The target was the type II secretion system protein GspG C-terminal domain-containing protein, from bacteria.

Target sequence: MKKFIIIFLIVLSFVSCSRKTKETYTKTVPNLPKKAKVLSDLVKLRTSLNSYKIQHNDSLPSSLSDFKLELYYKTDEYFVENGTVKSKHFPSL

Starting antibody Fv, numbered sequentially along each chain: VH: EVQLQQSGPELVKPGASVKMSCKASGYTFTTVPMHWVKQKPGQGLEWIGYINPYNGNTKYNEKFKGKATLTSDKSSSTAYMELSSLTSEDSAVYYCARLYDGYYWGQGTLVTVSA VL: DIVMTQSPATLSVTPGDRVSLSCRASQSVSLNVHWYRQKSHESPRLLIKYASIRESGIPSRFSGSGSGSDFTLSINSVEPEDVGVYYCQNMHESIITFGSGTKLEIK

Predicted structure:
């Protein structure tokens, strides 16, 4: 019982730290490097593009701004190529 | 491999109309718009307009409204351009091109307007 | 209503020369400038997209730079096969504008 309680408290401490670190990383890191901000935007755009293609028989949208996503950068930073979304400044991402 | 195969050369008289074709292969035709571009001999490139084969929507350069009509046929993966009321100013090579989600050009269709 | 102005109209160069071709937009177009080469009796071929991204299969001697309204295509060491007309192109809301072209010739 006491040995299990000590292990449980240690695990809870690690879980709490992990959750706080995860929550801090996603909510309170407003000064991410430009590359990381672009990658975050790309994940959202790629997810939305894939959904659009499924719903529209593989037709591509005329504009990425139609998704009305909350992005770090304007959709003008991005373009569609080979059925996916790429960044103009970081095309290898 | 994406290919845009255009119809052969046309010799036509002033006042007539001509309709040319652009057959797409190597991709799903309705995925992206098809653009059309004019090039007079020894001159630069001039955008005519596009058609979106998914929904039939078109957009034209103002200069070509009333001159060019863009259509497409989903079942044959073919885009068409018709030029009306031909004059010597319409003598040119006409390209179809995919300029979104990749960049591909047809080989061009030569139109010669001669009395 | 974007106008793309290219200069010079003609470049006469010797193989091995480094050359720069200019393209100026009448208003800011961000990075939305593409460069093509058209050889005699051929369709245009994309060289550079979005100002600086080299298209697959294009030799590394070609590079692009610029943002906003001033754009440059550079050829580090001109080769005889580079003869042709070079066009810059903008696309804005699916409307396309081409520059007037720069003819590259070998002396």
């Amino acid at each position: 019982m006491k040995k299990f309680i000590i292990i449980f408290l240690i695990v809870l401490s690690f879980v709490s730290c992990s959750r706080k670190t995860k929550e801090t990383y996603t909510k309170t890191v407003p000064n991410l490097p430009k590359k990381a901000k672009v990658l975050s935007d790309l994940v959202k755009l790629r997810t939305s593009l894939n959904s659009y293609k499924i719903q529209h028989n593989d037709s591509l949208p005329s504009s990425l701004s139609d998704f009305k996503l909350e992005l770090y950068y304007k959709t003008d930073e991005y373009f569609v190529e080979n059925g996916t979304v790429k960044s103009k400044h970081f095309p290898s991402l | 491999e994406v290919q845009l195969q255009q119809s052969g050369p046309e010799l036509v008289k002033p006042g007539a109309s001509v309709k040319m074709s652009c057959k797409a292969s190597g991709y799903t035709f309705t995925t992206v718009p098809m653009h059309w571009v004019k090039q007079k001999p020894g001159q630069g490139l001039e955008w005519i307009g596009y058609i979106n084969p998914y929904n039939g929507n078109t957009k034209y350069n103002e200069k070509f409204k009333g001159k060019a009509t863009l259509t497409s046929d989903k079942s044959s993966s073919t885009a068409y351009m018709e030029l009306s009321s031909l004059t010597s100013e319409d003598s040119a090579v006409y390209y179809c091109a995919r300029l979104y989600d990749g960049y591909y050009w047809g080989q061009g269709t030569l139109v010669t307007v001669s009395a | 209503d974007i106008v793309m102005t290219q200069s010079p109209a003609t470049l006469s160069v010797t193989p091995g020369d480094r050359v720069s071709l200019s393209c100026r937009a009448s208003q800011s177009v961000s990075l939305n400038v593409h460069w093509y080469r058209q050889k005699s009796h051929e369709s245009p071929r994309l060289l550079i997209k979005y100002a600086s991204i080299r298209e697959s299969g294009i030799p590394s001697r070609f590079s692009g730079s610029g943002s906003g309204s001033d754009f440059t295509l550079s050829i580090n060491s001109v080769e005889p096969e580079d003869v042709g007309v070079y066009y810059c192109q903008n696309m804005h809301e699916s409307i396309i504008t081409f520059g007037s072209g720069t003819k590259l010739e070998i002396k």

All structures and binding effects described here came from computation rather than experiment.

The first mutant changed V to Y at position 32 of the heavy chain, in CDR-H1, where the valine only grazed target L60. It scored below the starting design, which remained the current lead. No reliable binding pose emerged, so new contacts could not be assigned. The aromatic ring may have been too bulky for this site.

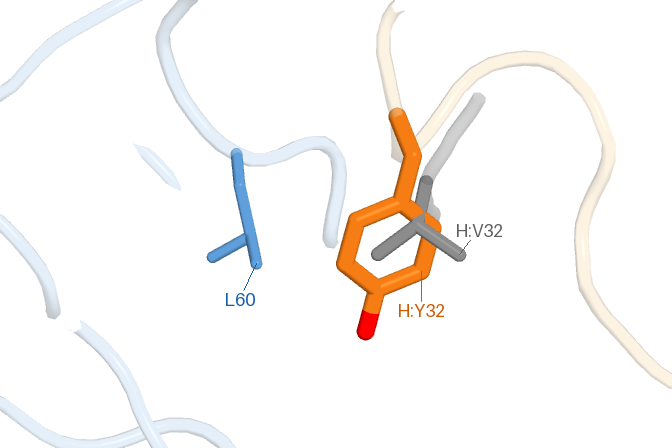
Heavy-chain V to Y at position 32 near target L60, with the old side chain in gray, the new one in orange and target residues in blue. Here and below, any dashes link polar atoms that lie close in one sampled model; the text goes by what most predictions agree on, which may be fewer bonds.

The second mutant combined D to E at heavy-chain position 101 with S to N at light-chain position 30. In CDR-H3, D101 lay against target L60, V80, E81 and N82 and hydrogen-bonded to the backbone of N82 and G83, while light-chain S30 hydrogen-bonded to target D76. The pair scored below the lead, and its pose was uncertain. Both mutations lengthened a polar side chain, so either could have displaced a hydrogen bond.

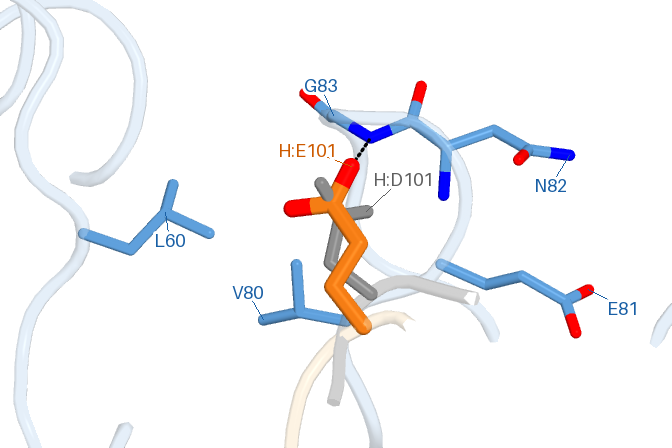
Heavy-chain D to E at position 101, with target L60, V80, E81, N82 and G83.

Heavy-chain V to Y at position 32, beside target L60, was next joined by N to T at heavy-chain position 52, a CDR-H2 site without persistent target contact. This mutant fell far below the lead and could not be placed reliably. Since the tyrosine alone had cost less, the threonine probably added to the loss, perhaps by altering the loop's shape.

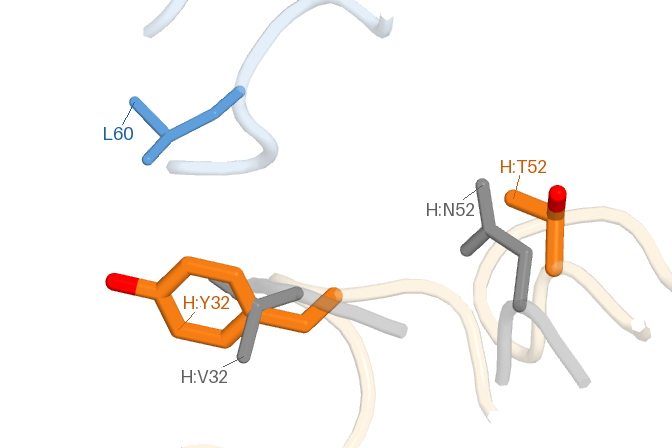
Heavy-chain V to Y at position 32 and N to T at position 52, with target L60.

A triple mutant carried T to Q at heavy-chain position 30, N to Y at light-chain position 32 and K to N at light-chain position 49. Heavy-chain T30 brushed target N57 and S59, light-chain N32 hydrogen-bonded to target K88, and the light-chain framework residue K49 formed a salt bridge with target E81. The mutant scored far below the lead, with no dependable pose. Losing the charge opposite E81 was a plausible cost, but the three effects could not be separated.

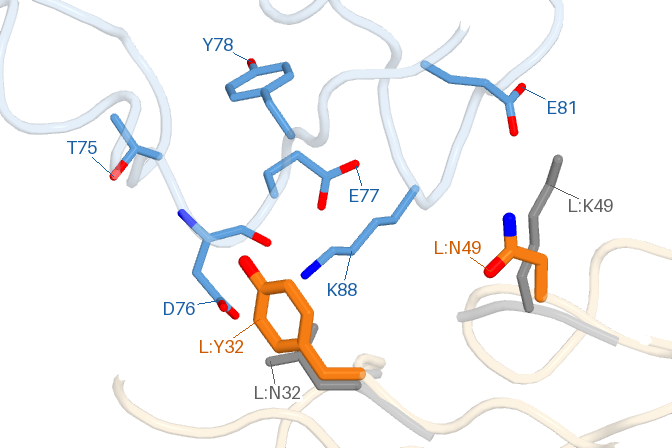
Light-chain N to Y at position 32 and K to N at position 49, overlaid on the earlier pose, with target T75 to Y78, E81 and K88.

The fifth mutant had two light-chain mutations, S to G at position 30 and Y to L at position 50. The serine hydrogen-bonded to target D76, and the CDR-L2 tyrosine rested against target F79 and K88. The result was far below the lead, and the binding mode was unresolved. Glycine lacks a hydroxyl and leucine lacks a flat aromatic face, so either could have removed a useful contact.

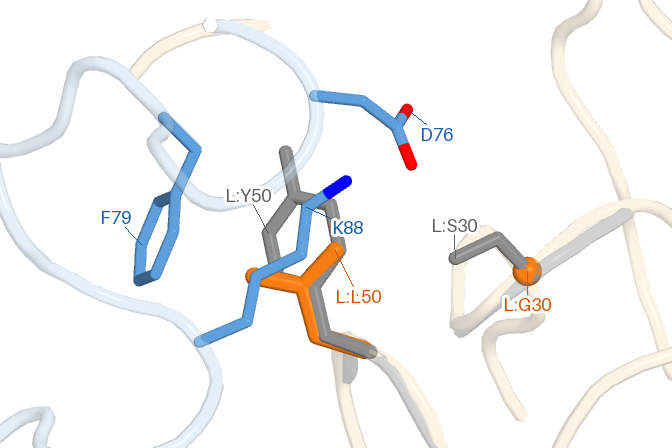
Light-chain Y to L at position 50 and S to G at position 30, overlaid on the earlier pose, with target D76, F79 and K88.

Heavy-chain D to L at position 101 then replaced the aspartate that nestled against target L60, V80, E81 and N82 and bonded to the N82 and G83 backbone. On its own, this mutation scored far below the lead and left no trustworthy pose. Leucine resembles aspartate in shape, but its side chain cannot accept hydrogen bonds. The site therefore seemed to need polar atoms, despite the hydrophobic residues nearby.

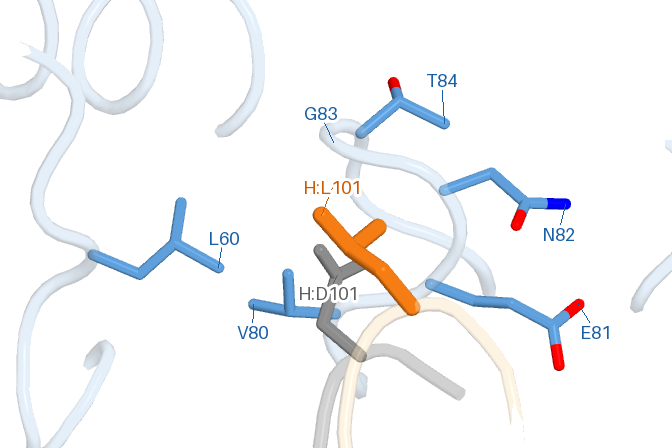
Heavy-chain D to L at position 101, overlaid on the earlier pose, with target L60 and V80 to T84.

The seventh mutant paired V to Y at heavy-chain position 32, at the edge of target L60, with N to D at light-chain position 32, which hydrogen-bonded to target K88. It scored below the lead, again without a clear pose. Aspartate could complement the lysine, but the heavy-chain tyrosine had caused a comparable drop alone, so the result said little about the new charge.

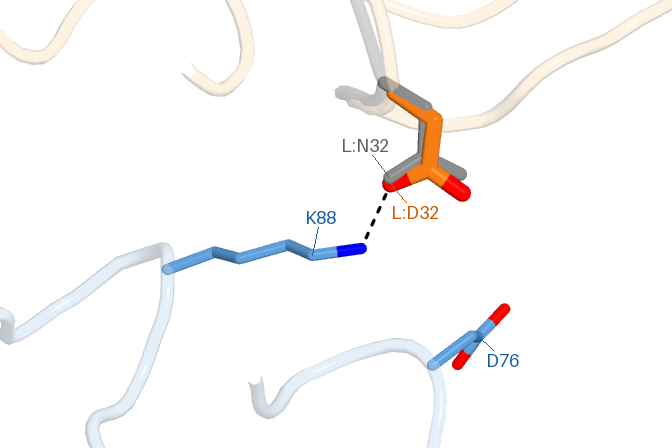
Light-chain N to D at position 32, with target D76 and K88.

Next came K to H at position 49 and I to Q at position 53, both in the light chain. The lysine paired with target E81, while the isoleucine packed against target F79, K88 and P91. This mutant landed far below the lead, and its placement was uncertain. Histidine is shorter than lysine and mostly uncharged, and glutamine is a polar replacement at a largely hydrophobic contact. Either could have contributed.

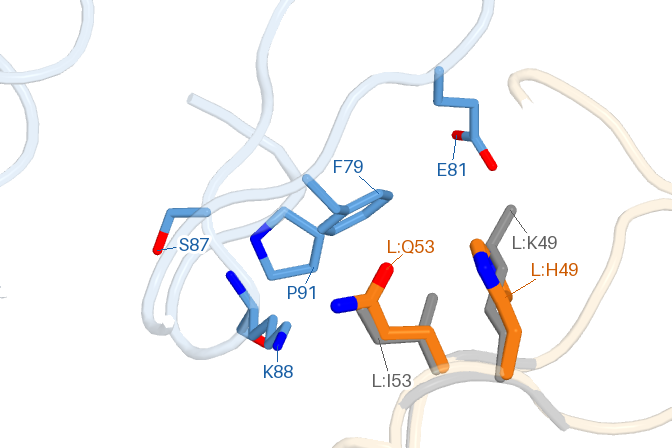
Light-chain I to Q at position 53 and K to H at position 49, overlaid on the earlier pose, with target F79, E81, S87, K88 and P91.

The ninth mutant changed only S to Y at light-chain position 30, the CDR-L1 residue hydrogen-bonded to target D76. It scored above the starting design and became the current lead. The tyrosine packed against target D76, K88 and H89 and hydrogen-bonded to E77 and H89. Its ring apparently bridged the helix carrying D76 and the loop carrying H89, covering surface that serine could not reach while still offering a hydroxyl.

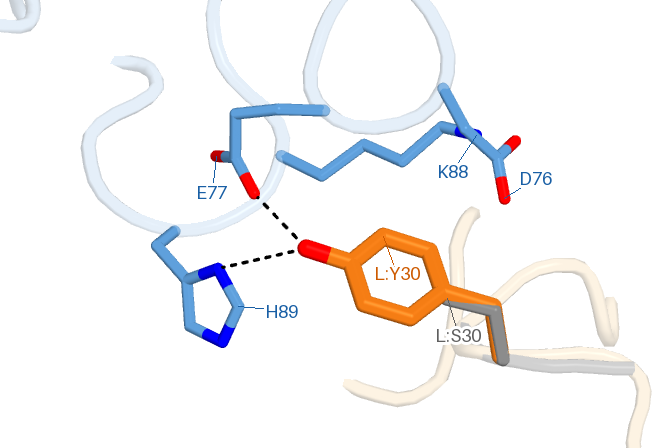
Light-chain S to Y at position 30, with target D76, E77, K88 and H89.

On that lead, two heavy-chain mutations followed, Y to L at position 54 and Y to H at position 100. Y54 lay against target H56 and S59, and Y100 packed on target L60 and V80 and hydrogen-bonded to the P61 backbone. Together they scored far below the lead, with no credible pose. Shrinking both side chains may have removed too much packing, though neither could be blamed individually.

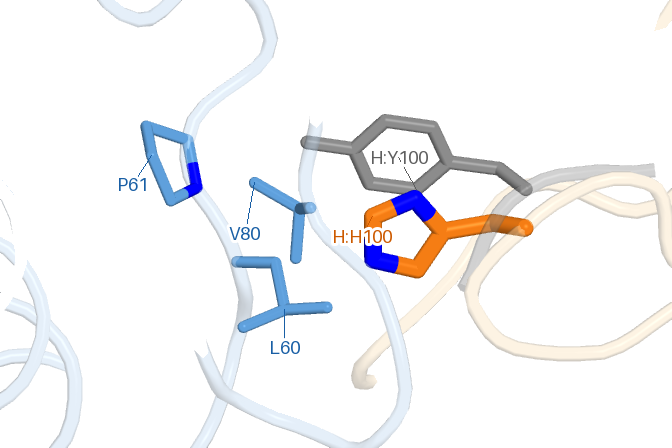
Heavy-chain Y to H at position 100, overlaid on the earlier pose, with target L60, P61 and V80.

The eleventh mutant changed Y to L at heavy-chain position 100, where the tyrosine contacted target L60, P61 and V80. It scored about level with the lead and was not carried forward. Leucine retained the packing on L60 but lost the V80 contact and the hydrogen bond to P61. Those lost interactions thus appeared dispensable, and hydrophobic contact with L60 may have been enough.

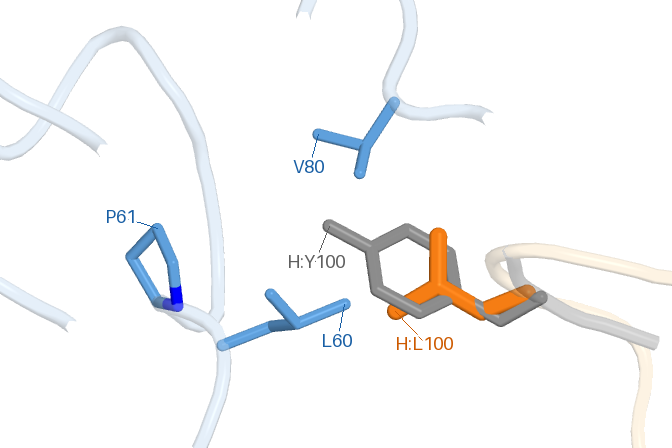
Heavy-chain Y to L at position 100, with target L60, P61 and V80.

The twelfth mutant combined T to S at heavy-chain position 31 with M to E at position 91 and I to T at position 95 of the light chain. Heavy-chain T31 shared a backbone-to-backbone hydrogen bond with target L60, and neither CDR-L3 residue touched the target consistently. The mutant scored above the lead and replaced it, with all three mutations retained. Serine kept the backbone bond, and light-chain E91 and T95 made no lasting target contact. The contacts did not explain the gain.

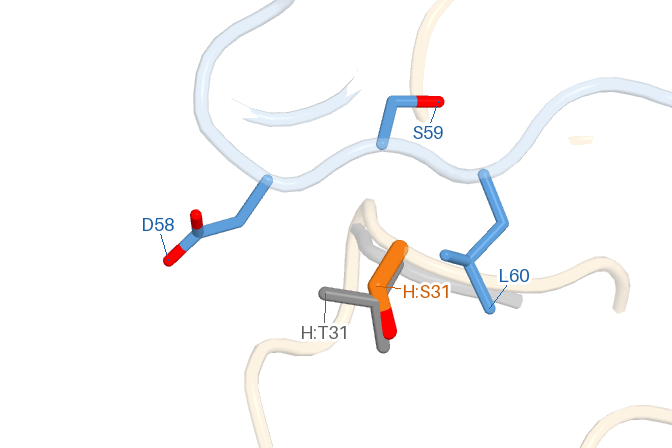
Heavy-chain T to S at position 31, with target D58, S59 and L60.

Light-chain N to Y at position 32 was then made alone. In the current lead, this asparagine hydrogen-bonded to both target D76 and K88. The mutant scored far below the lead and had no well-defined pose. A large ring probably could not fit where the compact amide had bridged those residues, which may also have hurt the earlier triple mutant containing it.

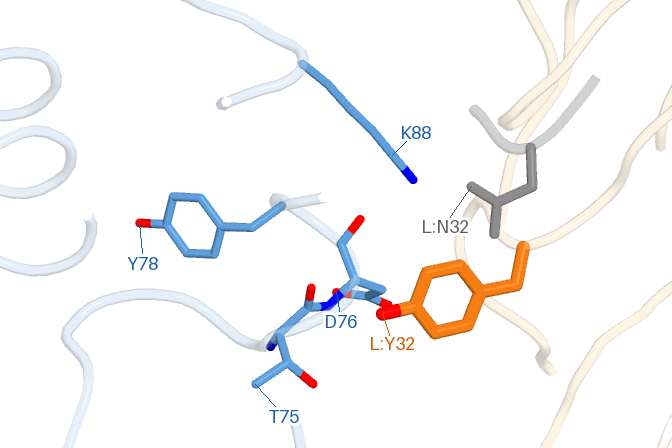
Light-chain N to Y at position 32, with target T75, D76, Y78 and K88.

The fourteenth mutant introduced S to R at heavy-chain position 31 and N to D at light-chain position 32. The serine bonded through its backbone to target L60, and the asparagine bonded to target D76 and K88. This pair scored above the lead and took its place. Arginine preserved the backbone bond, packed on L60 and formed a salt bridge with target D58, although it also approached the like-charged target K53. The aspartate gave up the D76 bond and formed a salt bridge with K88. Heavy-chain T28 and T30 also gained hydrogen bonds, to target D58 and, through backbone, S59, respectively. Charge complementarity probably helped, but the share of each mutation was unknown.

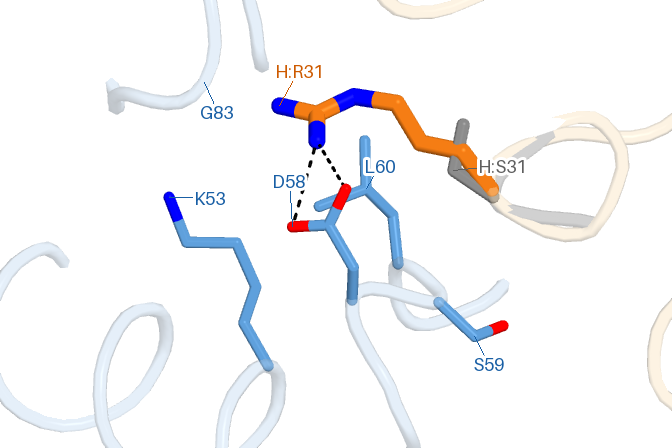
Heavy-chain S to R at position 31, with target K53, D58, S59, L60 and G83.

Another mutant restored three starting residues: R to T at heavy-chain position 31, Y to S at light-chain position 30 and D to N at light-chain position 32. The arginine engaged target D58 and L60, the tyrosine spanned target D76, E77, K88 and H89, and the aspartate paired with K88. It scored far below the lead, which was kept. Threonine still held L60 and asparagine hydrogen-bonded to K88, but both salt bridges vanished, as did the bond from heavy-chain T28 to target D58. Serine only skimmed D76. These losses supported the collective value of the three replaced residues.

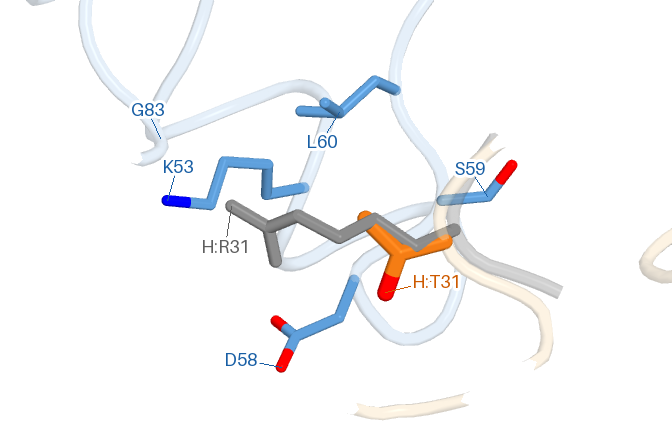
Heavy-chain R to T at position 31, with target K53, D58, S59, L60 and G83.

The best design overall was the fourteenth mutant, which scored far above the start and had a confidently predicted interface. Its mutations were T to R at heavy-chain position 31 and, in the light chain, S to Y at position 30, N to D at position 32, M to E at position 91 and I to T at position 95.

Final sequence: VH: EVQLQQSGPELVKPGASVKMSCKASGYTFTRVPMHWVKQKPGQGLEWIGYINPYNGNTKYNEKFKGKATLTSDKSSSTAYMELSSLTSEDSAVYYCARLYDGYYWGQGTLVTVSA VL: DIVMTQSPATLSVTPGDRVSLSCRASQSVYLDVHWYRQKSHESPRLLIKYASIRESGIPSRFSGSGSGSDFTLSINSVEPEDVGVYYCQNEHESTITFGSGTKLEIK

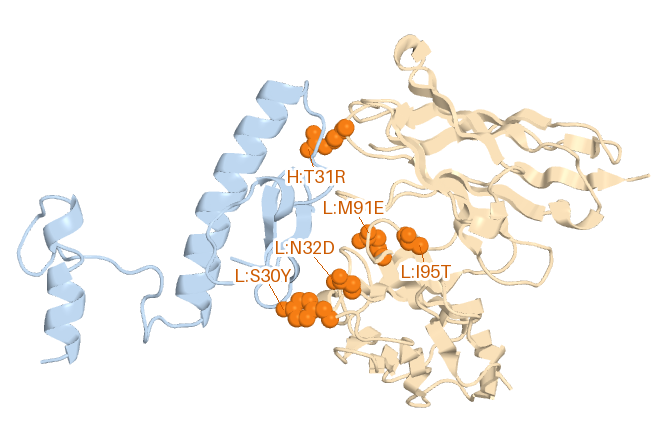
The final complex, with the target in pale blue, the antibody in pale orange and side chains that differ from the start as orange spheres.

On the heavy chain, the predictions favored a backbone hydrogen bond from position 31 to target L60, with an arginine there reaching target D58. Position 101 was best served by a short polar aspartate facing the target N82 and G83 backbone, while position 100 accepted tyrosine or leucine against L60.

On the light chain, they favored a tyrosine at position 30 spanning target D76, E77, K88 and H89, and a compact asparagine or aspartate at position 32 facing K88. The best design also kept light-chain K49 opposite target E81, light-chain Y50 and I53 against target F79 and K88, and heavy-chain Y54 against target H56 and S59, although these were only ever changed in combinations. The clearest things to avoid for predicted binding were a bulky tyrosine at position 32 of either chain and a nonpolar leucine at heavy-chain position 101.